# A nanobody against a Cellvibrio ferritin-like protein

This site poses the problem of holding on to a helical surface where small alanines and aromatic rings lie among charged and polar side chains. A binder must cover the nonpolar patches while giving the polar groups partners to replace the water they lose. The target is a ferritin-like domain-containing protein from Cellvibrio, and the binder is a nanobody. Every structure and effect on binding described here comes from a predictive model, with no experiment behind it.

Target sequence: MKTETNEHLVDWLRDAHAMENQMETLLKGQFERIEHYVELKAAIQAHLEATRSHQVSVRNSIERLGGDTSAIKDLGAKIMATGQNLVGTAMSDEVIKGAMTLYIFTHVAISSYSVLSSAADFYGDADVKHICEAALDDEIGMSKWLEKELPQLTQAFLTRTITSSDSASR

Starting nanobody: QVQLQESGGGLVQAGGSLRLSCAASGTIDRIKNMGWYRQAPGKEREFVATIGSEGEKFYADSVKGRFTISRDNAKNTVYLQMNSLKPEDTAVYYCAVLLSRSLPYFYWGQGTQVTVSS

Predicted complex (target, then binder):
């Protein structure tokens, strides 16, 4: 039944779409709440745009392959439940926990699209391969930026806790 | 690799309007979002508005309904229309752009002064 031939490809595209829905929720929440870390806020907005572009591309691929997109919300709920332990809101270090959570989620995305890219090669689907590689570039770029930014963000946070505690958390 | 030229600041009475412009030049085919930020004396730089490459707009709560961000992709220029200006809008306004996809890098303009007299 591998000659129904792209069953795993469609299933994994659905998983990626659900992951991107959770990424969007995370990015929107953080964007709205960040007040004093303007470069992080701008990077989050740009990645939100990338996430929405990925959602469109992945949905179009699922539909092209004859897949149903109606179950994606249920899968997203399972991924969201796992991710909720990583999301910090209304905490004194919310911006730090938020950045850490986002960094982790970029690697979830990297792993998802890496698997999909390899599956696209196996099934000979050049269109899926292309969208996976574009998404990988976006996620790798964001992950590298966050890795560089986390130490600087930590120093800014700690400095604010000493000098302007009301502006430190977000 | 990106240069930003802001214009349009100045002195205006409360209730008045100004339009800021910021033109980007250099390696501009990778600009994803463009935005406006402001810094009043003794305060930290704060977010005012951003606009993405697909045109989605975001505003700080303090300026919603009064300020409108727009962008001309052909000219690589971002605008901020500021209406119903208040003395608390007095600040240096900075344009900023974010390059996409590779390691994100922020380019800041030198700022333009907006002064709102009561």
């Amino acid at each position: 039944m591998k000659t129904e031939t792209n069953e795993h490809l469609v299933d994994w595209l659905r998983d990626a779409h659900a992951m991107e829905n959770q990424m969007e929720t995370l990015l929107k929440g953080q964007f709205e709440r960040i007040e004093h870390y303007v470069e992080l806020k701008a990077a989050i907005q740009a990645h939100l745009e990338a996430t929405r572009s990925h959602q469109v591309s992945v949905r179009n691929s699922i539909e092209r392959l004859g897949g149903d997109t109606s179950a994606i919300k249920d899968l997203g709920a399972k991924i969201m439940a796992t991710g909720q332990n990583l999301v910090g809101t209304a905490m004194s270090d919310e911006v730090i926990k938020g950045a850490m959570t986002l960094y982790i989620f970029t690697h979830v995305a990297i792993s998802s699209y890496s698997v999909l890219s390899s599956a696209a090669d196996f099934y000979g689907d050049a269109d899926v391969k292309h969208i996976c590689e574009a998404a990988l570039d976006d996620e790798i770029g964001m992950s590298k930026w966050l890795e560089k930014e986390l130490p600087q963000l930590t120093q800014a946070f700690l400095t604010r806790t000493i000098t302007s505690s009301d502006s430190a958390s977000r | 690799q990106v240069q930003l030229q802001e214009s349009g600041g100045g002195l205006v009475q409360a209730g008045g309007s100004l339009r800021l412009s910021c033109a980007a030049s250099g390696t501009i085919d990778r600009i994803k979002n463009m935005g406006w930020y402001r810094q009043a004396p003794g305060k930290e730089r704060e977010f005012v508005a951003t606009i993405g490459s697909e045109g989605e707009k975001f505003y700080a709560d303090s300026v919603k309904g009064r300020f409108t961000i727009s962008r001309d992709n052909a000219k690589n220029t971002v605008y901020l229309q500021m209406n119903s200006l208040k003395p608390e809008d007095t600040a240096v306004y900075y344009c900023a752009v974010l390059l996409s996809r590779s390691l994100p890098y922020f380019y800041w303009g030198q700022g333009t002064q907006v002064t709102v007299s009561s």

Residues are numbered sequentially along each chain, without an antibody numbering scheme. Each mutant is made from the parent, meaning the best design so far, and is compared with it. All mutations are in the nanobody.

1. Phe106Ile, in CDR3, is predicted to be very harmful. In the parent, the ring lies against target Glu39, Ala42, Ala43 and Trp145, while the mutant cannot be placed on the target with confidence. Isoleucine is also hydrophobic, but it is smaller and branches near the backbone, so it probably cannot span this patch as a flat ring does. The parent stays.

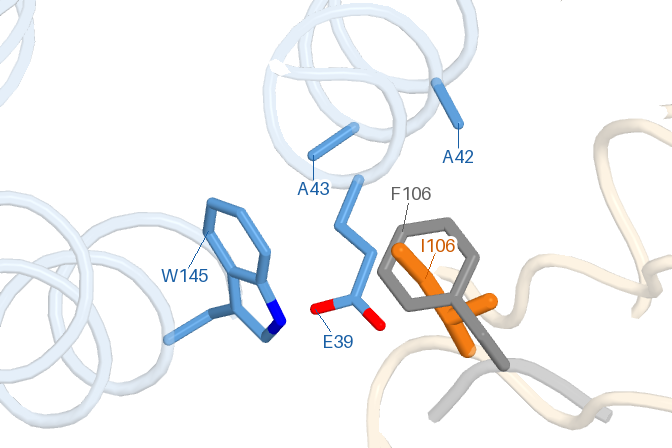
Phe106Ile beside target Glu39, Ala42, Ala43 and Trp145, with the old side chain gray, the new one orange and target residues blue. Each close-up shows one of several predicted models, with close polar atoms joined by dashes; the text counts only contacts that most of the models share.

2. Glu54Ser, Leu103Ile and Pro104Leu together improve predicted binding. In CDR2, Glu54 only grazed target Glu49, whereas Ser54 hydrogen-bonds to it, including through the backbone, plausibly replacing repulsion with attraction. In CDR3, Leu103 skimmed target Gly141 and Lys144, but Ile103 rests against Lys144 and Trp145. Leu104 keeps the proline's contact with target Trp145 and adds Ala43. Elsewhere, binder Lys32 gains a salt bridge to target Asp138, although binder Glu56 comes near the like charge of target Glu49. No single mutation can take the credit, and all three enter the new parent.

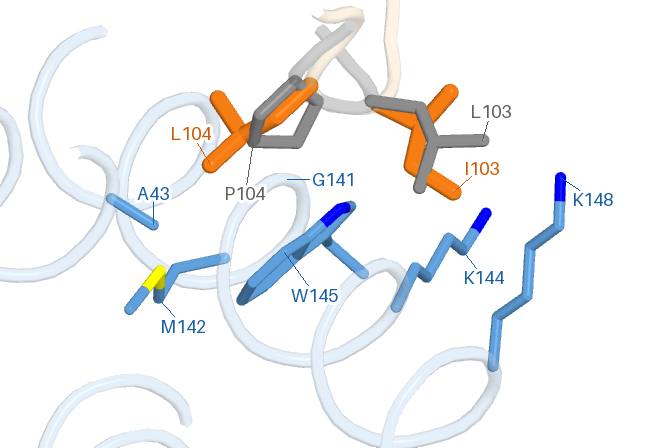
Leu103Ile and Pro104Leu, with target Ala43, Gly141, Lys144 and Trp145 among the residues shown.

3. With Lys32Leu, in CDR1, predicted binding is essentially unchanged. The lysine's salt bridge to target Asp138 gives way to a nonpolar contact with target Ala46. Binder Arg30 now pairs with Asp138, which may compensate. Binder Thr50 also gains a hydrogen bond to target Gln45, while binder Phe47 leaves target Phe31. The mutation is not kept.

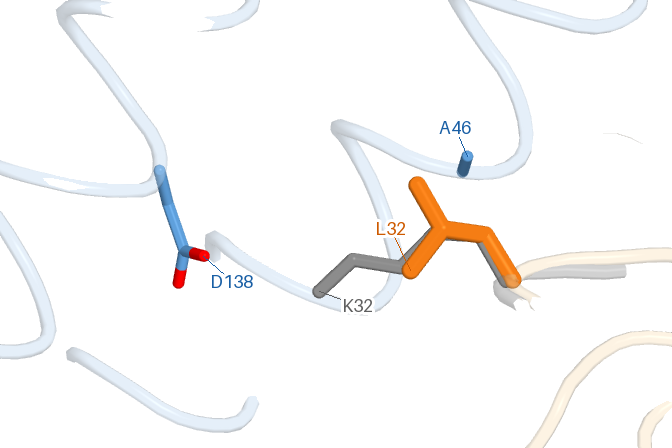
Lys32Leu with target Ala46 and Asp138.

4. Thr50Ser, in CDR2, brings a predicted gain. Threonine hardly reached target Gln45, but serine hydrogen-bonds to it, perhaps because the hydroxyl orients more freely without the neighbouring methyl. The framework also engages the target's loop: binder Glu44 and Arg45 contact His36, and binder Phe47 makes a backbone-to-backbone hydrogen bond with Glu35. Binder Lys32 loses its salt bridge, Asn33 its hydrogen bond to target Gln45, and Phe47 its contact with target Phe31. One methyl group thus seems to influence how the whole nanobody sits. This mutant becomes the parent.

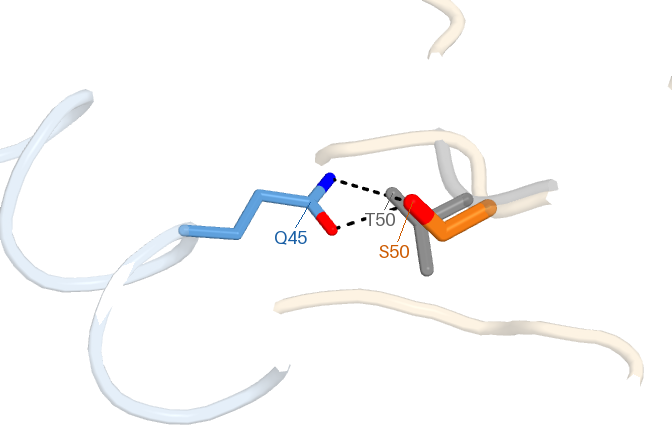
Thr50Ser with target Gln45.

5. The combination of Lys32Leu, Leu98Val and Ser100Thr is predicted to be neutral. Leu32 settles against target Ala46, which the lysine only brushed. In CDR3, Val98 touches target Ala46 as well as the leucine's partner, Ala42, and Thr100 comes marginally within reach of target Asp138, where serine had no lasting contact. Binder Arg30 and Asn33 gain contacts too, but the framework loses its hold on target His36, so gains and losses may cancel. The parent is retained.

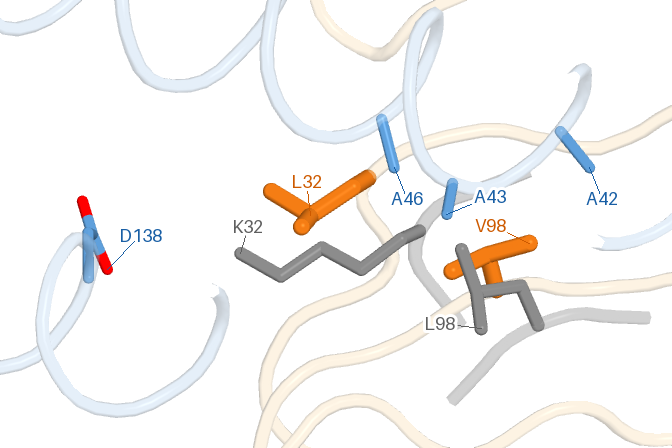
Leu98Val and Lys32Leu with target Ala42, Ala43, Ala46 and Asp138.

6. Phe106Ile, now on the current parent, again lowers predicted affinity sharply. This time the model shows isoleucine reaching target Glu39 and Trp145 but missing Ala42 and Ala43, and the framework contacts with target His36 disappear. New contacts from binder Lys32 and Asn33 evidently do not make up for this. Alanines leave room on a helix surface, and the ring seems better shaped to fill it. The mutation is dropped.

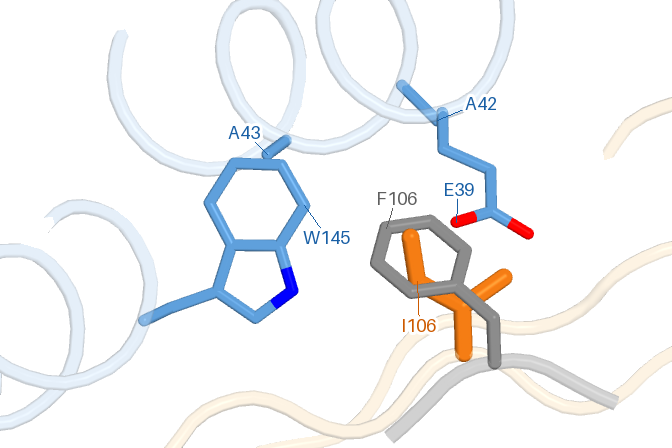
Phe106Ile with target Glu39, Ala42, Ala43 and Trp145.

7. Ile51Ser, Leu98Phe and Phe106Arg together cause a large predicted loss. In the parent, Ile51 of CDR2 has only a fleeting contact with target Gln45, Leu98 lies against target Ala42, and Phe106 covers its usual patch. The mutant yields no reliable complex to inspect. Placing a charge on that largely nonpolar patch is a reasonable suspect, but crowding at position 98 or disturbed folding around position 51 could contribute. None is kept.

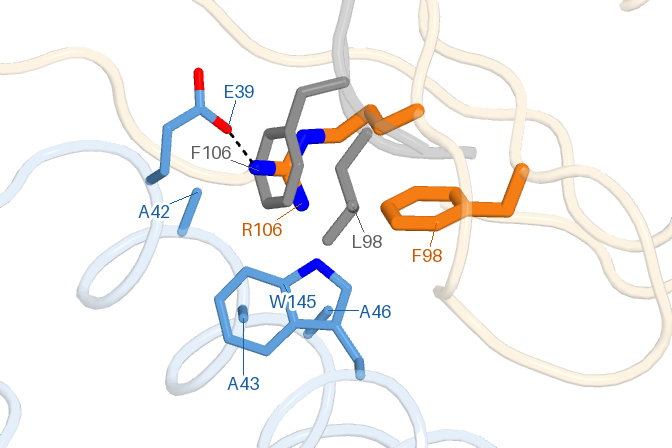
Phe106Arg and Leu98Phe with target Glu39, Ala42, Ala43, Ala46 and Trp145.

8. Predicted binding is greatly reduced by Asn33Thr, Ser50Gly and Phe58Asn. All three original residues touch target Gln45. Asn33 also hydrogen-bonds to the backbone of target Ala42, and Phe58, in CDR2, leans on target Phe31. The model finds no trustworthy arrangement for the mutant. Shortening the amide, deleting the hydroxyl and removing the ring probably dismantle this cluster, although their separate costs are unknown. The parent stands.

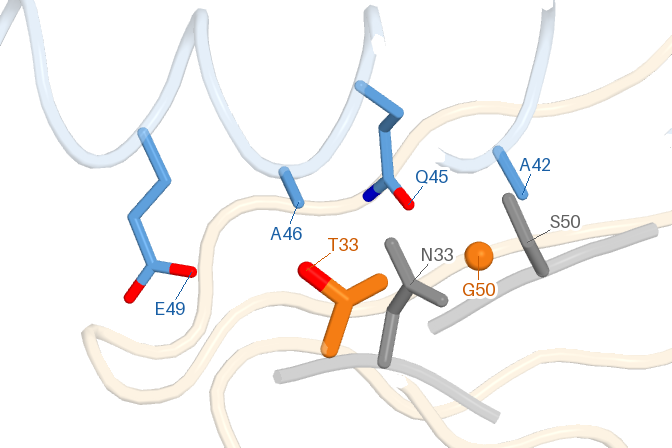
Asn33Thr and Ser50Gly with target Ala42, Gln45, Ala46 and Glu49.

9. Phe106Val is predicted to be strongly deleterious. The ring's contacts with target Glu39, Ala42, Ala43 and Trp145 have no dependable counterpart, because the mutant's placement is uncertain. Valine is smaller still than isoleucine and presumably leaves more of the patch uncovered. Phenylalanine stays.

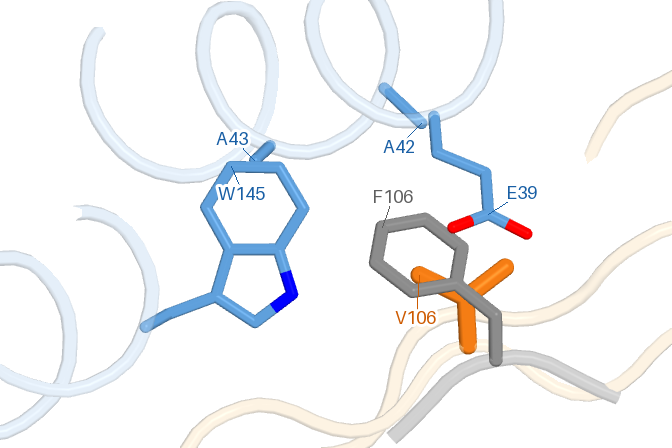
Phe106Val with target Glu39, Ala42, Ala43 and Trp145.

10. Phe106Tyr also decreases predicted affinity by a wide margin. Tyrosine retains target Glu39 and Ala42 but loses Ala43 and Trp145. Its hydroxyl may lack room or a polar partner, displacing the ring. Taken with isoleucine and valine, this suggests that neither hydrophobicity nor aromaticity is sufficient without a close fit. The parent is unchanged.

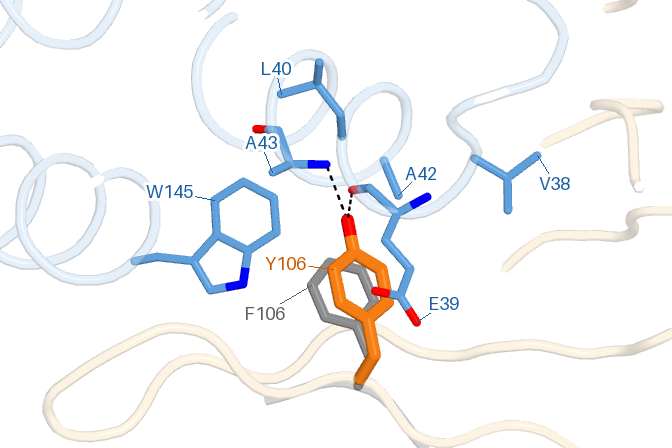
Phe106Tyr among target residues including Glu39, Ala42, Ala43 and Trp145.

11. Ser102Gly, in CDR3, is predicted to be helpful. Serine and glycine both make only glancing contact with target Gly141, so contacts do not explain the result. Glycine permits backbone angles that other residues disfavor and might ease the loop's conformation, but that is conjecture. The mutation is carried into the new parent.

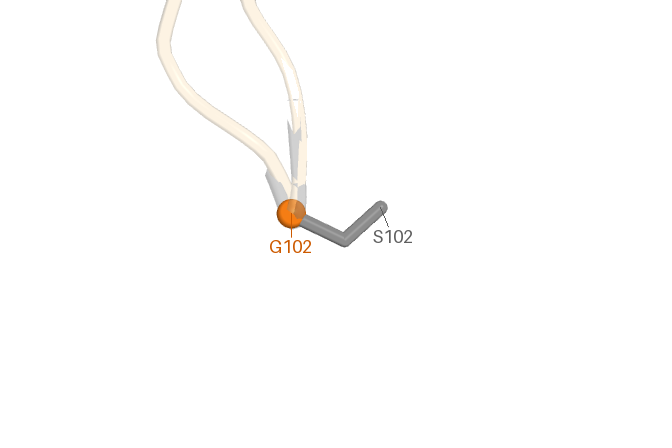
Ser102Gly, with no target residue near enough to be drawn.

12. Ser50Thr reduces predicted binding. The hydrogen bond from position 50 to target Gln45 fades to a slight touch, and binder Phe47 loses its backbone bond to target Glu35. Binder Lys32 regains its salt bridge and Asn33 its bond to Gln45, largely mirroring mutant 4. The same preference in both directions strengthens the case for serine, which remains in the parent.

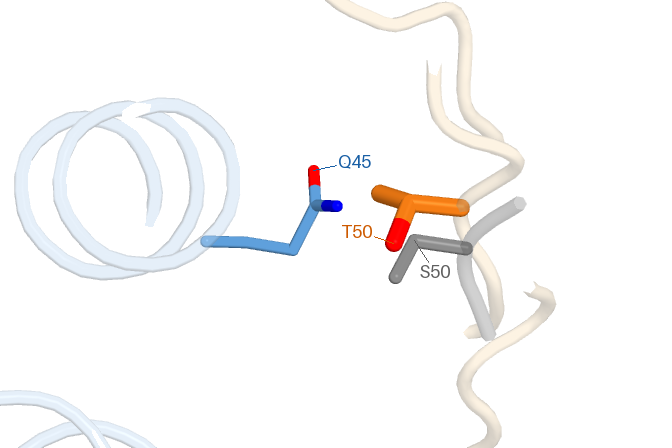
Ser50Thr with target Gln45.

13. Gly52Leu, Leu98Val and Phe106Ile are jointly predicted to be harmful. In CDR2, Leu52 presses against target Gln45 and Glu49, which glycine scarcely met, and Val98 adds target Ala46. However, Ile106 loses target Ala42, and binder Asn33 and Arg45 lose their hydrogen bonds to target Ala42 and His36. Earlier mutants make Ile106 a likely contributor. This loss is milder than for Phe106Ile alone, but both the parent and the accompanying mutations differ. All three are discarded.

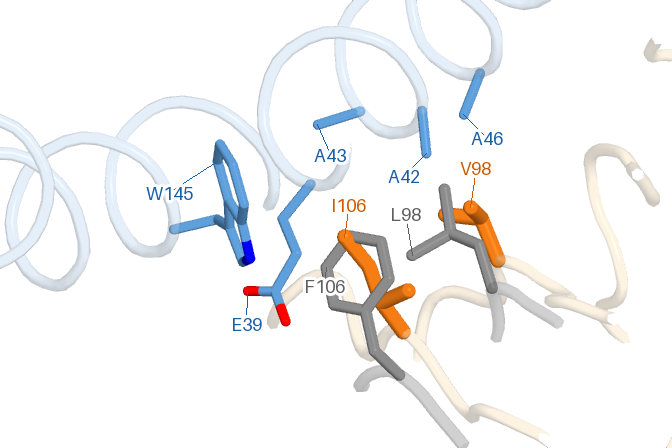
Phe106Ile and Leu98Val with target Glu39, Ala42, Ala43, Ala46 and Trp145.

14. Lys32Leu, Ser50Thr and Gly52Leu give a predicted loss. Leu32 touches target Ala46, as lysine does in this parent, and Leu52 again meets target Gln45 and Glu49. Thr50 keeps the hydrogen bond to Gln45 here, so that bond alone does not secure a good result. A backbone hydrogen bond to target Glu49 passes from binder Ser53 to Ser54, suggesting that the added bulk shifts CDR2. Threonine was already unfavorable by itself, which leaves the role of Leu52 unresolved. The parent is kept.

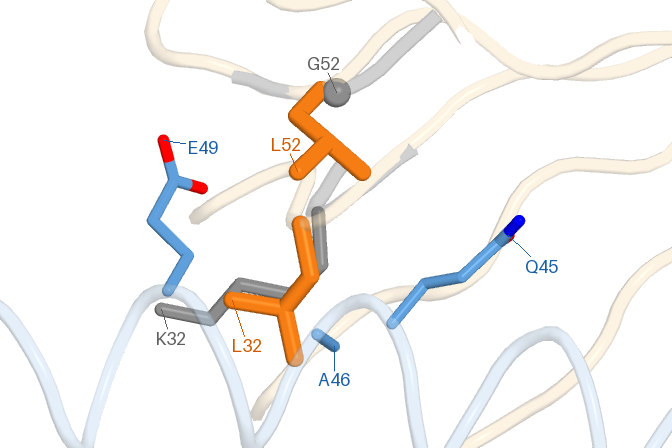
Lys32Leu and Gly52Leu with target Gln45, Ala46 and Glu49.

15. Asn33Leu, in CDR1, decreases predicted affinity. Leucine is similar in size and still touches target Ala42 and Gln45, but it cannot hydrogen-bond to the Ala42 backbone. Binder Arg45 also loses its bond to target His36. The asparagine's amide probably helps fix the nanobody's position in a way that nonpolar contact cannot. Asparagine is retained.

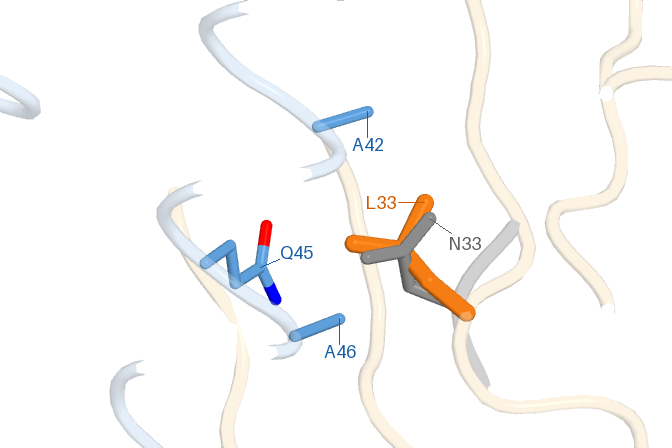
Asn33Leu with target Ala42, Gln45 and Ala46.

The best design overall is mutant 11, which carries Thr50Ser, Glu54Ser, Ser102Gly, Leu103Ile and Pro104Leu. Its predicted binding is far better than that of the starting nanobody, and its interface is modelled with confidence.

Final nanobody: QVQLQESGGGLVQAGGSLRLSCAASGTIDRIKNMGWYRQAPGKEREFVASIGSSGEKFYADSVKGRFTISRDNAKNTVYLQMNSLKPEDTAVYYCAVLLSRGILYFYWGQGTQVTVSS

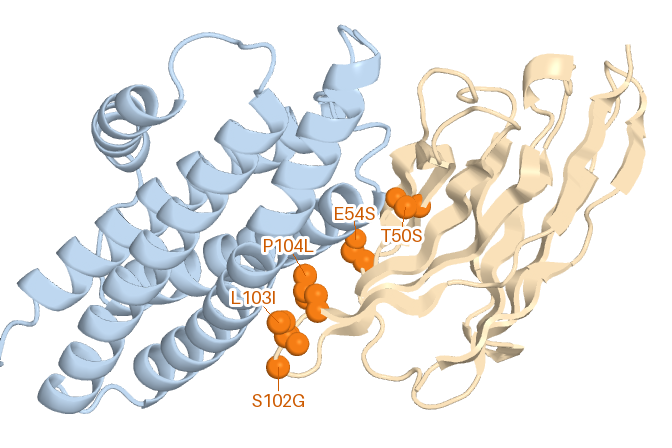
The whole final complex, with the target pale blue, the binder pale orange and side chains that differ from the start as orange spheres.

Above all, the predictions favor phenylalanine at binder position 106, against target Glu39, Ala42 and Trp145. Nonpolar Ile103 and Leu104 extend the cover of Trp145, though they were tested only together with Ser54, and glycine is preferred to serine at 102. Along the target's central helix, the predictions favor polar partners: Asn33 for the Ala42 backbone, Ser50 for Gln45, and Ser53 and Ser54 for Glu49.

Other binder residues contribute modelled contacts without having been tested singly. Phe58 meets target Phe31, Tyr37 and Trp108 meet target Val38, and Glu44 and Glu56 pair with target Arg160 and Arg52, respectively. Position 32 appears to tolerate lysine or leucine. The predictions argue against smaller branched side chains or tyrosine at 106, threonine at 50 and leucine at 33, and they give no reason to add bulk at 52.